A loop methionine, its flexible, nonpolar side chain set between a glycine and an arginine, marks this site on a DUF4426 domain-containing protein from an unclassified Marinobacterium. The binder is an antibody Fv. Every structure here is a prediction, and every binding outcome is inferred from those structures rather than measured.

Target: MKKQVTASLFAGSLALVSIGVWAEDCKVKTYVSASEELSEHVADLYGFERKPSLGYLTITCVDPVTFGSYQFEDPKVRVSGSTGDVVLEMREFYEGMRIMYTANFPFTHGEVTRFSVVTDLKETDAQLNHQFEQRLFNR

Starting design: VH: EVQLVESGGNLVQPGGSLRLSCEVSGFTVSDYYMSWVRQAPGQGLEWLSIIFKSGVTLYAESVKDRFTISRPDSKNTLYLQMNSLRAEDTGTYFCARDFERTAGLMDVWGQGTTVTVSS VL: DIQMTQSPSSLSASVGDRVTITCQASQDIDKYLNWYQQKPGKAPKLLIYGASTLQTGVSSKFSGSGSGTHFTLTISSLQPEDIATYYCQQYYSTPLSFGGGTKVEIK

Backbone model:
Amino acid sequence: MKKQVTASLFAGSLALVSIGVWAEDCKVKTYVSASEELSEHVADLYGFERKPSLGYLTITCVDPVTFGSYQFEDPKVRVSGSTGDVVLEMREFYEGMRIMYTANFPFTHGEVTRFSVVTDLKETDAQLNHQFEQRLFNR
Amino acid sequence: EVQLVESGGNLVQPGGSLRLSCEVSGFTVSDYYMSWVRQAPGQGLEWLSIIFKSGVTLYAESVKDRFTISRPDSKNTLYLQMNSLRAEDTGTYFCARDFERTAGLMDVWGQGTTVTVSS
Amino acid sequence: DIQMTQSPSSLSASVGDRVTITCQASQDIDKYLNWYQQKPGKAPKLLIYGASTLQTGVSSKFSGSGSGTHFTLTISSLQPEDIATYYCQQYYSTPLSFGGGTKVEIK
Repeated sequence: MKKQVTASLFAGSLALVSIGVWAEDCKVKTYVSASEELSEHVADLYGFERKPSLGYLTITCVDPVTFGSYQFEDPKVRVSGSTGDVVLEMREFYEGMRIMYTANFPFTHGEVTRFSVVTDLKETDAQLNHQFEQRLFNR
Repeated sequence: EVQLVESGGNLVQPGGSLRLSCEVSGFTVSDYYMSWVRQAPGQGLEWLSIIFKSGVTLYAESVKDRFTISRPDSKNTLYLQMNSLRAEDTGTYFCARDFERTAGLMDVWGQGTTVTVSS
Repeated sequence: DIQMTQSPSSLSASVGDRVTITCQASQDIDKYLNWYQQKPGKAPKLLIYGASTLQTGVSSKFSGSGSGTHFTLTISSLQPEDIATYYCQQYYSTPLSFGGGTKVEIK
């Protein structure tokens, strides 16, 4: 087994920009939405309100072969926008057999919101370092 | 060597209770997702319950509120407490170990213990 | 809940035949599907997971394919030691569910 990824791209993004990438242990999936775009069912499921300038984020990381979910160890998730940075308090949530991490976050209508996810993966020596961005709009 | 050995199957009257044990060797039970699955005589497999590494438990609707899965840390053993037993609970009960990070992917099974619920 | 419909419920084939068993899910389960073999009086044995990945130590005569709602297990050349009941099982959501099984016999 390779001590280093390849690459990386299937298990993550160019978080590797700063690092020669060894194999990532999981495939990251993210979902970001303005809370006003949530269905009433989904909002009730997570216990989130739907209101202007409030977003919600869901992150999961799954094994590309078995599809098992990785648990995060003390995830550091930072959201950046024009009004500064916020560190999110992520909630662990189980959707059936899948483990997901969810949080609300503030955003500014029509502007790009940037996300930085850094976490150790439980039961591995691996760390997830993943960045992405999304432009969000009020209704 | 990885092994799972179920015990505690017995003949019991309807409404009775029974506790099944699954003694494991070769691994620590709390490091894995663990499941119970049963099979009625001549019938297919039915999943009953899972305990996650986190301690979260989930149950099939047919046994919810009657059965309790547990794994006390001091014993390296998985248990299934079965209460209010019914004739349809008759069958062979297997414990199974899932892959390290993959709930529901049962890769190692015990040989089973037989429960008969009859008056 | 996700129902798994397996067909045929039983089959009889000659030694050396190629055998195909199918499994249908009541909703899209992506590739979250396992195949098990159960010989009489024994516990189930995992053959295939993730729809198409062969478990370590399992003969390459077994193969799996499919995604979404339709899945197949193939035995490339049936031998007497393959007499068993075969089950599919989804692990996409709880409750976990198995197909009804396919009993395979040699004629």

HC and LC mark the binder's heavy and light chains, each numbered sequentially; residues without either label belong to the target. At the start, the methionine, M97, lies against HC F52, HC A103, LC T94 and LC L96. On another target loop, T66 forms hydrogen bonds with HC T102 and LC Y91. Each step modifies the working design, meaning the best so far.

## Step 1

Problem: Do LC G50K, LC Y92F and LC T94P affect binding?

Solution: They seem to: predicted binding weakens. LC G50 grazes V65 and F67, LC Y92 rests on R98, and LC T94 on M97. The variant has no reliable pose, so its contacts are unknown. Lysine may crowd the site, or proline may distort CDR-L3. The working design stays.

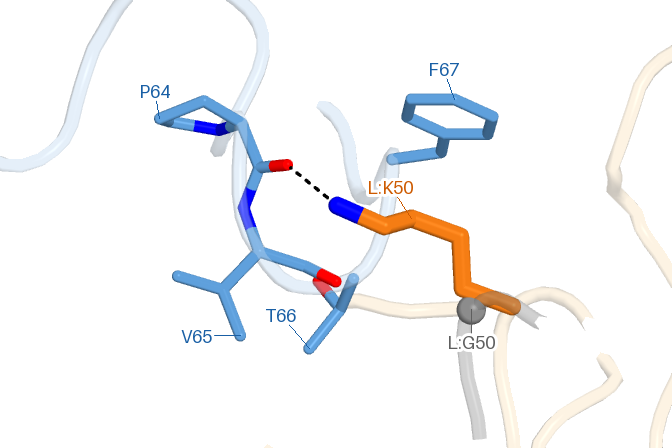
LC G50K near V65 and F67, with the old side chain gray, the new one orange and target residues blue. Dashes in these pictures mark polar contacts in a single prediction; only those that persist from model to model count as bonds in the text.

## Step 2

Problem: True or false: HC Y33K, HC I50L, HC F52L and HC L105M change binding very little?

Solution: False; predicted binding deteriorates sharply, and the set is dropped. HC F52 lies against Y94 and M97, and HC L105 against T66, while HC Y33 and HC I50 skim I99 and M97 respectively. No dependable pose emerges, but losing the aromatic face at HC 52 is one plausible cost.

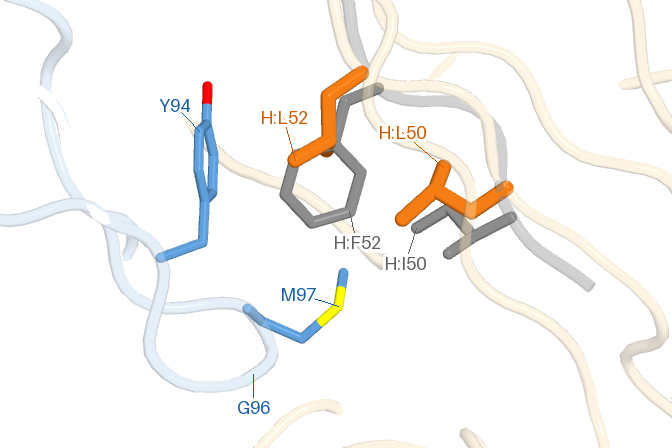
HC F52L and HC I50L beside Y94, G96 and M97.

## Step 3

Problem: Would LC Y32R, LC Y49H and LC T94D make a stronger or weaker candidate?

Solution: Much weaker, the prediction suggests, so none is kept. The original residues cover F67, the V65 and T66 pair, and M97 respectively. The new contacts are unresolved, though charged groups would probably suit these largely nonpolar partners poorly.

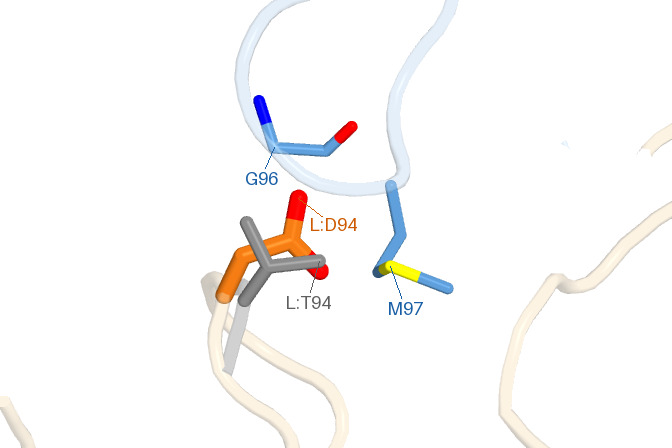
LC T94D near G96 and M97, overlaid on the working design's pose.

## Step 4

Problem: Is binding affected by HC L58R, LC G50D and LC Y92S?

Solution: Apparently: modelled binding weakens greatly, and the working design stands. HC L58 has no lasting contact to lose. Serine removes the ring that LC Y92 lays against R98, and aspartate may bring charge beside V65 and F67. Without a trustworthy pose, the cause stays open.

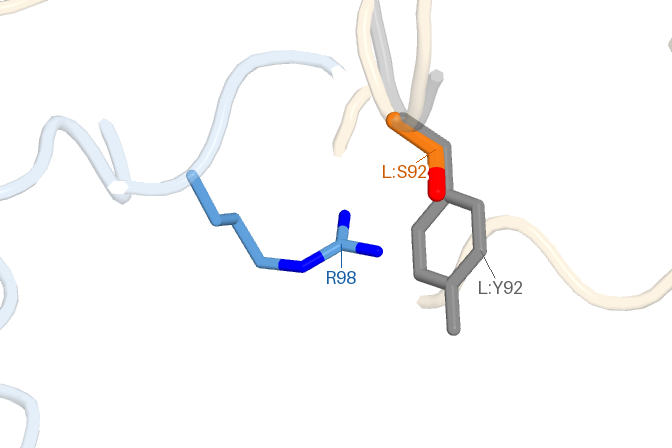
LC Y92S beside R98, overlaid on the working design's pose.

## Step 5

Problem: True or false: HC V56N, HC E100R, HC T102N and LC Y92V make little difference?

Solution: False; computed binding falls steeply, and all are discarded. HC V56 and HC E100 have no steady partners, but HC T102 hydrogen-bonds to T66 and fits against G68. Asparagine may not reproduce that fit, and valine may not reach R98 as LC Y92 does. The variant's placement is too uncertain to tell.

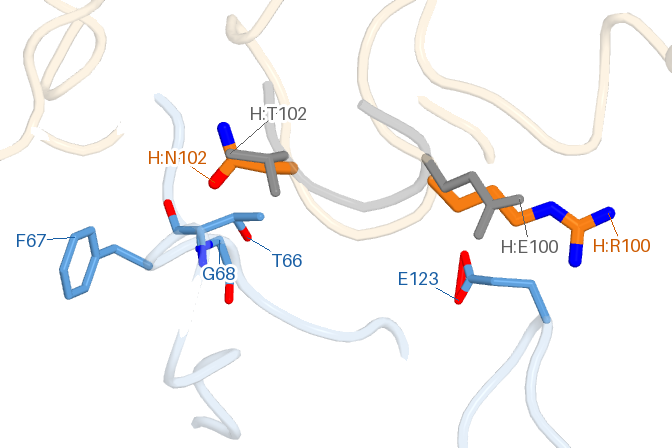
HC T102N and HC E100R with T66, G68 and E123.

## Step 6

Problem: Is a variant with HC Y33R, HC L58F, HC G104D and LC G50T stronger or weaker?

Solution: Far weaker in prediction, so it is set aside. HC Y33 brushes I99, HC G104 brushes M97, and LC G50 sits by V65 and F67; HC L58 lacks a steady partner. Both glycines may occupy tight spaces, although no credible new pose confirms this.

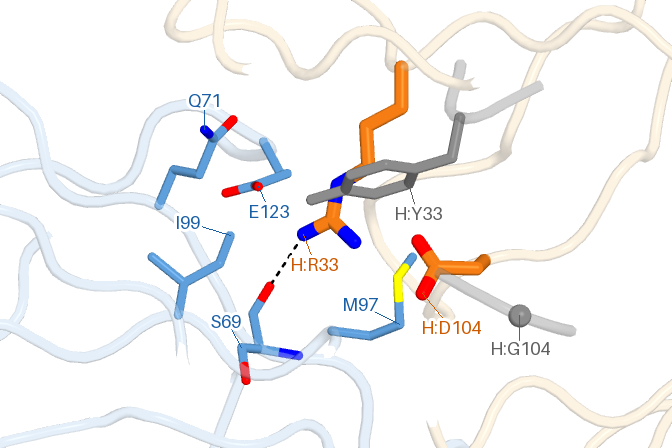
HC Y33R and HC G104D with M97, I99 and E123.

## Step 7

Problem: Do HC V56R, HC G104Y, LC Y91F and LC T94N alter binding?

Solution: They seem to: predicted binding drops heavily, and none carries forward. Phenylalanine lacks the hydroxyl with which LC Y91 bonds to the backbone of T66. HC G104 and LC T94 border M97, while HC V56 makes no steady contact. The pose is unsettled, leaving the missing hydroxyl and the bulk at HC 104 as suspects.

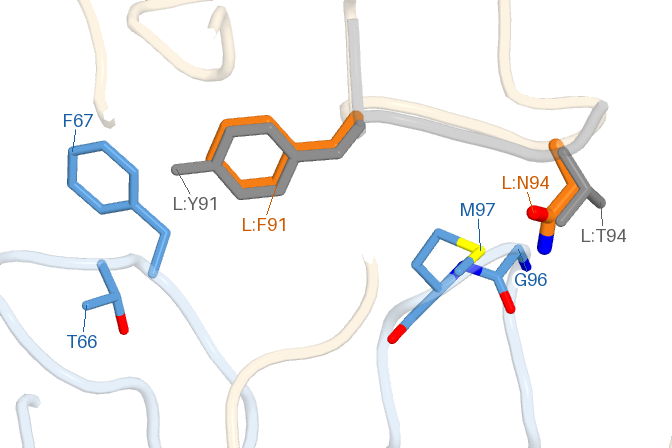
LC Y91F and LC T94N near T66, F67 and M97, overlaid on the working design's pose.

## Step 8

Problem: True or false: HC A103P and LC T94Y leave binding nearly unchanged?

Solution: False; modelled binding deteriorates, and the pair is dropped. Both original residues touch M97, and the variant cannot be placed reliably. Proline could bend CDR-H3, or tyrosine could fit awkwardly beside the methionine.

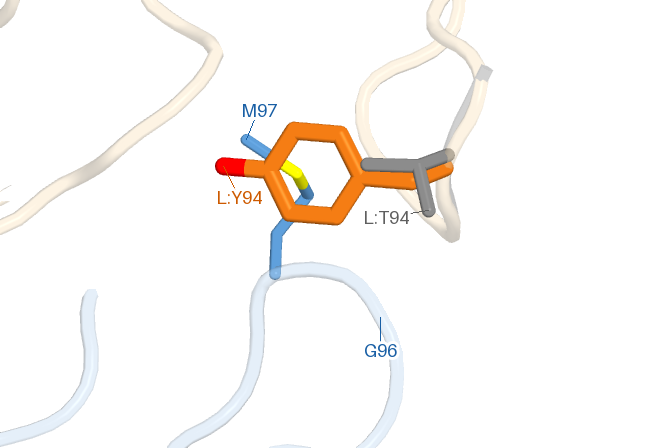
LC T94Y near G96 and M97, overlaid on the working design's pose.

## Step 9

Problem: Would LC Y32L, LC Y49T, LC S93Y and LC T94Y strengthen or weaken the candidate?

Solution: They are predicted to weaken it greatly, so the working design stays. The first two remove rings lying against F67, V65 and T66. The others add rings where small residues meet M97. Either change could spoil the fit, but the new contacts are unknown.

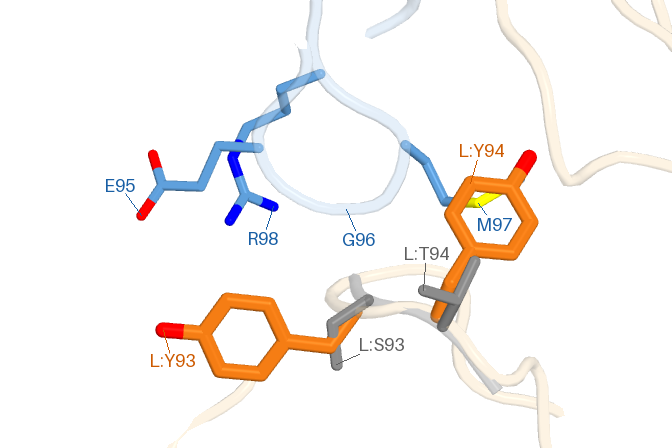
LC S93Y and LC T94Y near G96, M97 and R98, overlaid on the working design's pose.

## Step 10

Problem: Do HC I50Y and LC T94R influence binding?

Solution: They don't appear to: the prediction is about level, and neither is adopted. HC 50 goes from grazing M97 to resting against it, while LC 94 loosens to a light touch on G96 and M97. Gain and loss may cancel. Evidently LC 94 can accept a long, charged residue in this pairing.

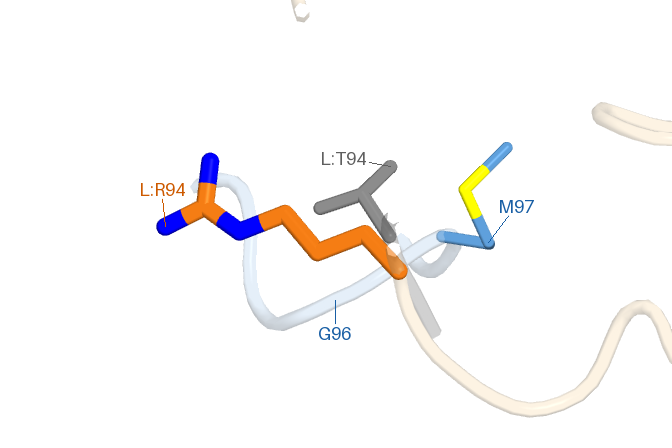
LC T94R beside G96 and M97.

## Step 11

Problem: True or false: HC F52W and HC L58F hardly change binding?

Solution: False; predicted binding improves, and both CDR-H2 replacements join the working design. Tryptophan keeps the contacts with Y94 and M97 and also reaches I99. HC 58 has no steady contact before or after, while LC Y92 gains a backbone-to-backbone hydrogen bond with M97. The broader indole ring is the likelier contributor, though it is not tested alone.

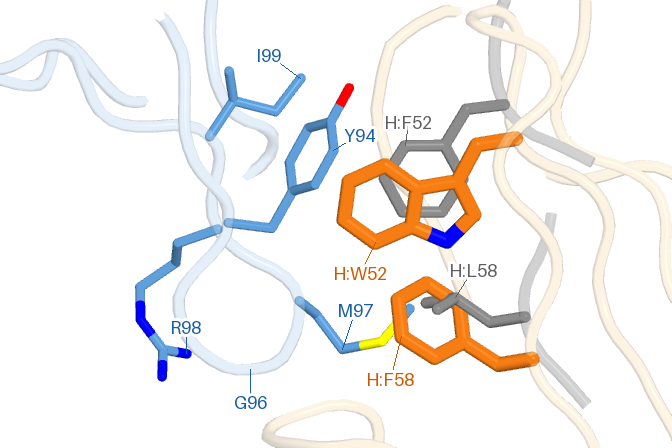
HC F52W and HC L58F with Y94, M97 and I99.

## Step 12

Problem: Would HC T102I with LC L96Q be a stronger or weaker candidate?

Solution: Much weaker, by the prediction, and neither is retained. Isoleucine cannot supply the hydroxyl bond from HC T102 to T66, and glutamine puts a polar amide where LC L96 meets M97. Both are plausible mismatches, with no firm pose to separate them.

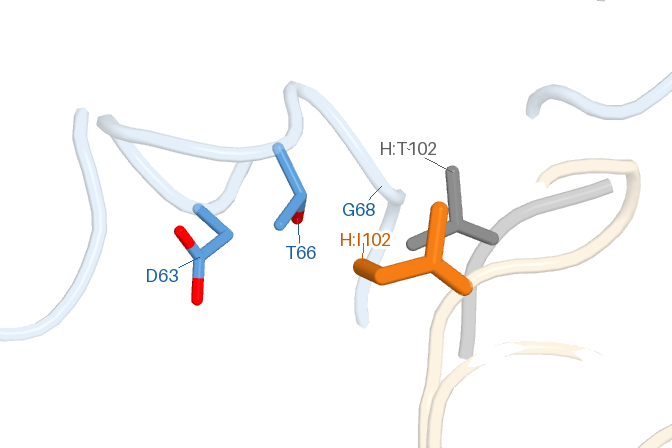
HC T102I near D63, T66 and G68.

## Step 13

Problem: Does binding respond to HC F99R, LC K31G and LC T94S?

Solution: It seems to: computed binding improves, and all three carry forward. HC 99 and LC 31 now only brush T66 and F67, which they previously pressed against, and LC 94 keeps what had become a faint contact with M97. HC R101 gains a backbone-to-backbone hydrogen bond with S69. The edited positions' own contacts do not explain the gain; CDR-H3 may settle more favorably.

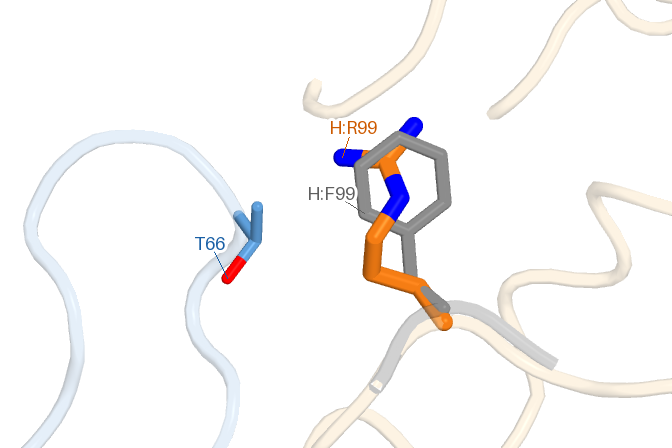
HC F99R beside T66.

## Step 14

Problem: True or false: HC D31S, HC Y33I, HC S54A and HC D107E have little effect?

Solution: False; predicted binding improves greatly, making this the working design. HC 31 and HC 33 lose faint contacts with E123 and I99, HC 54 gives up a hydrogen bond to Y94, and HC 107 still has no steady partner. LC Y92 also loses its bond to M97 and its packing against R98.

In exchange, HC I50 closes on M97, while HC W52 meets R98 and hydrogen-bonds to the backbone of G96. Smaller neighbors may let the tryptophan seat better, and removing an acid near E123 may ease repulsion. No single replacement can be credited.

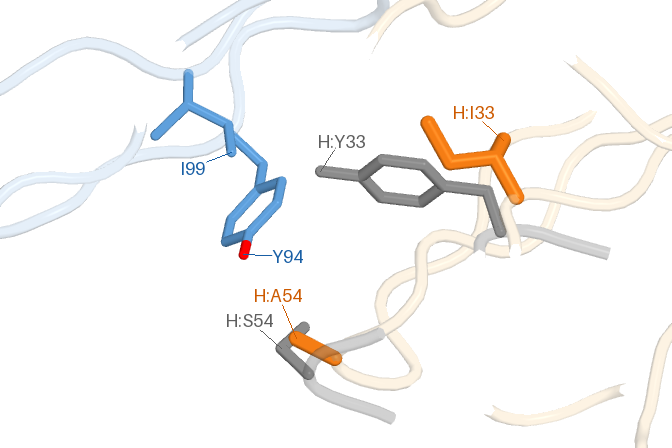
HC S54A and HC Y33I with Y94 and I99.

## Step 15

Problem: Is the candidate stronger or weaker with HC R101H, HC T102S, LC D30F and LC T53F?

Solution: Far weaker, as modelled, so the set is dropped. Histidine keeps the backbone bond to S69 and contact with Y70, but no longer lies along G68 and S69. Serine keeps the bond to T66 but loses threonine's packing against T66 and G68. LC D30F removes a salt bridge to K27, while LC 53 still meets V65.

Elsewhere, LC Y91 leaves F67, LC Y32 bonds to that residue's backbone, and LC Y49 and LC Y92 pick up V65 and R98. The lost packing and charge pairing probably outweigh these gains.

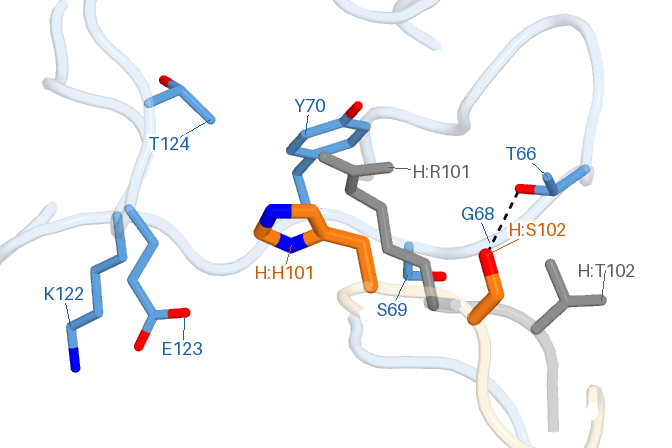
HC R101H and HC T102S with T66, G68, S69 and Y70.

## The resulting design

The best design overall comes from step 14 and is predicted to bind far better than the start, with a confidently modelled interface. It carries HC replacements D31S, Y33I, F52W, S54A, L58F, F99R and D107E, and LC replacements K31G and T94S.

Final design: VH: EVQLVESGGNLVQPGGSLRLSCEVSGFTVSSYIMSWVRQAPGQGLEWLSIIWKAGVTFYAESVKDRFTISRPDSKNTLYLQMNSLRAEDTGTYFCARDRERTAGLMEVWGQGTTVTVSS VL: DIQMTQSPSSLSASVGDRVTITCQASQDIDGYLNWYQQKPGKAPKLLIYGASTLQTGVSSKFSGSGSGTHFTLTISSLQPEDIATYYCQQYYSSPLSFGGGTKVEIK

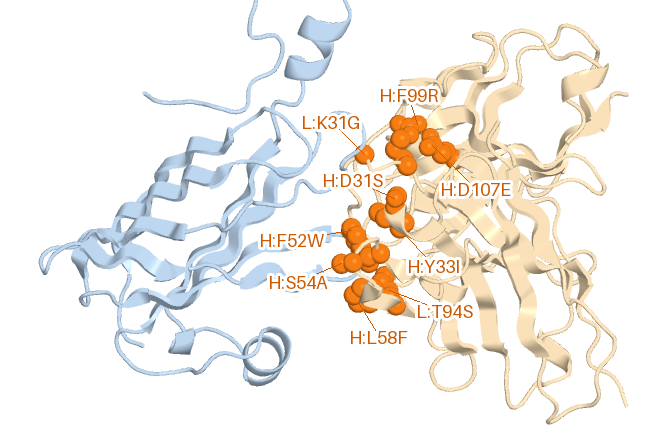
The final complex, with the target pale blue, the binder pale orange and side chains that differ from the start as orange spheres.

The predictions favor a nonpolar enclosure for M97, built from HC W47, HC I50, HC W52, HC A103 and LC L96. A large aromatic at HC 52 also spans Y94, R98 and I99, while HC V56 and HC F58 help cover Y94.

Along the loop from V65 to Y70, they favor hydrogen bonds backed by close packing: threonine at HC 102, tyrosine at LC 91 and arginine at HC 101, with LC Y32 and LC Y49 covering F67 and T66. Charges pair best as modelled with LC D30 facing K27 and HC K53 facing E123.

They disfavor sets that shrink HC 52, replace HC T102, remove those LC tyrosines, make LC 96 polar, put proline beside M97, or fill the glycine positions HC 104 and LC 50. Because every step combines replacements, each of these cautions remains an inference about the individual position.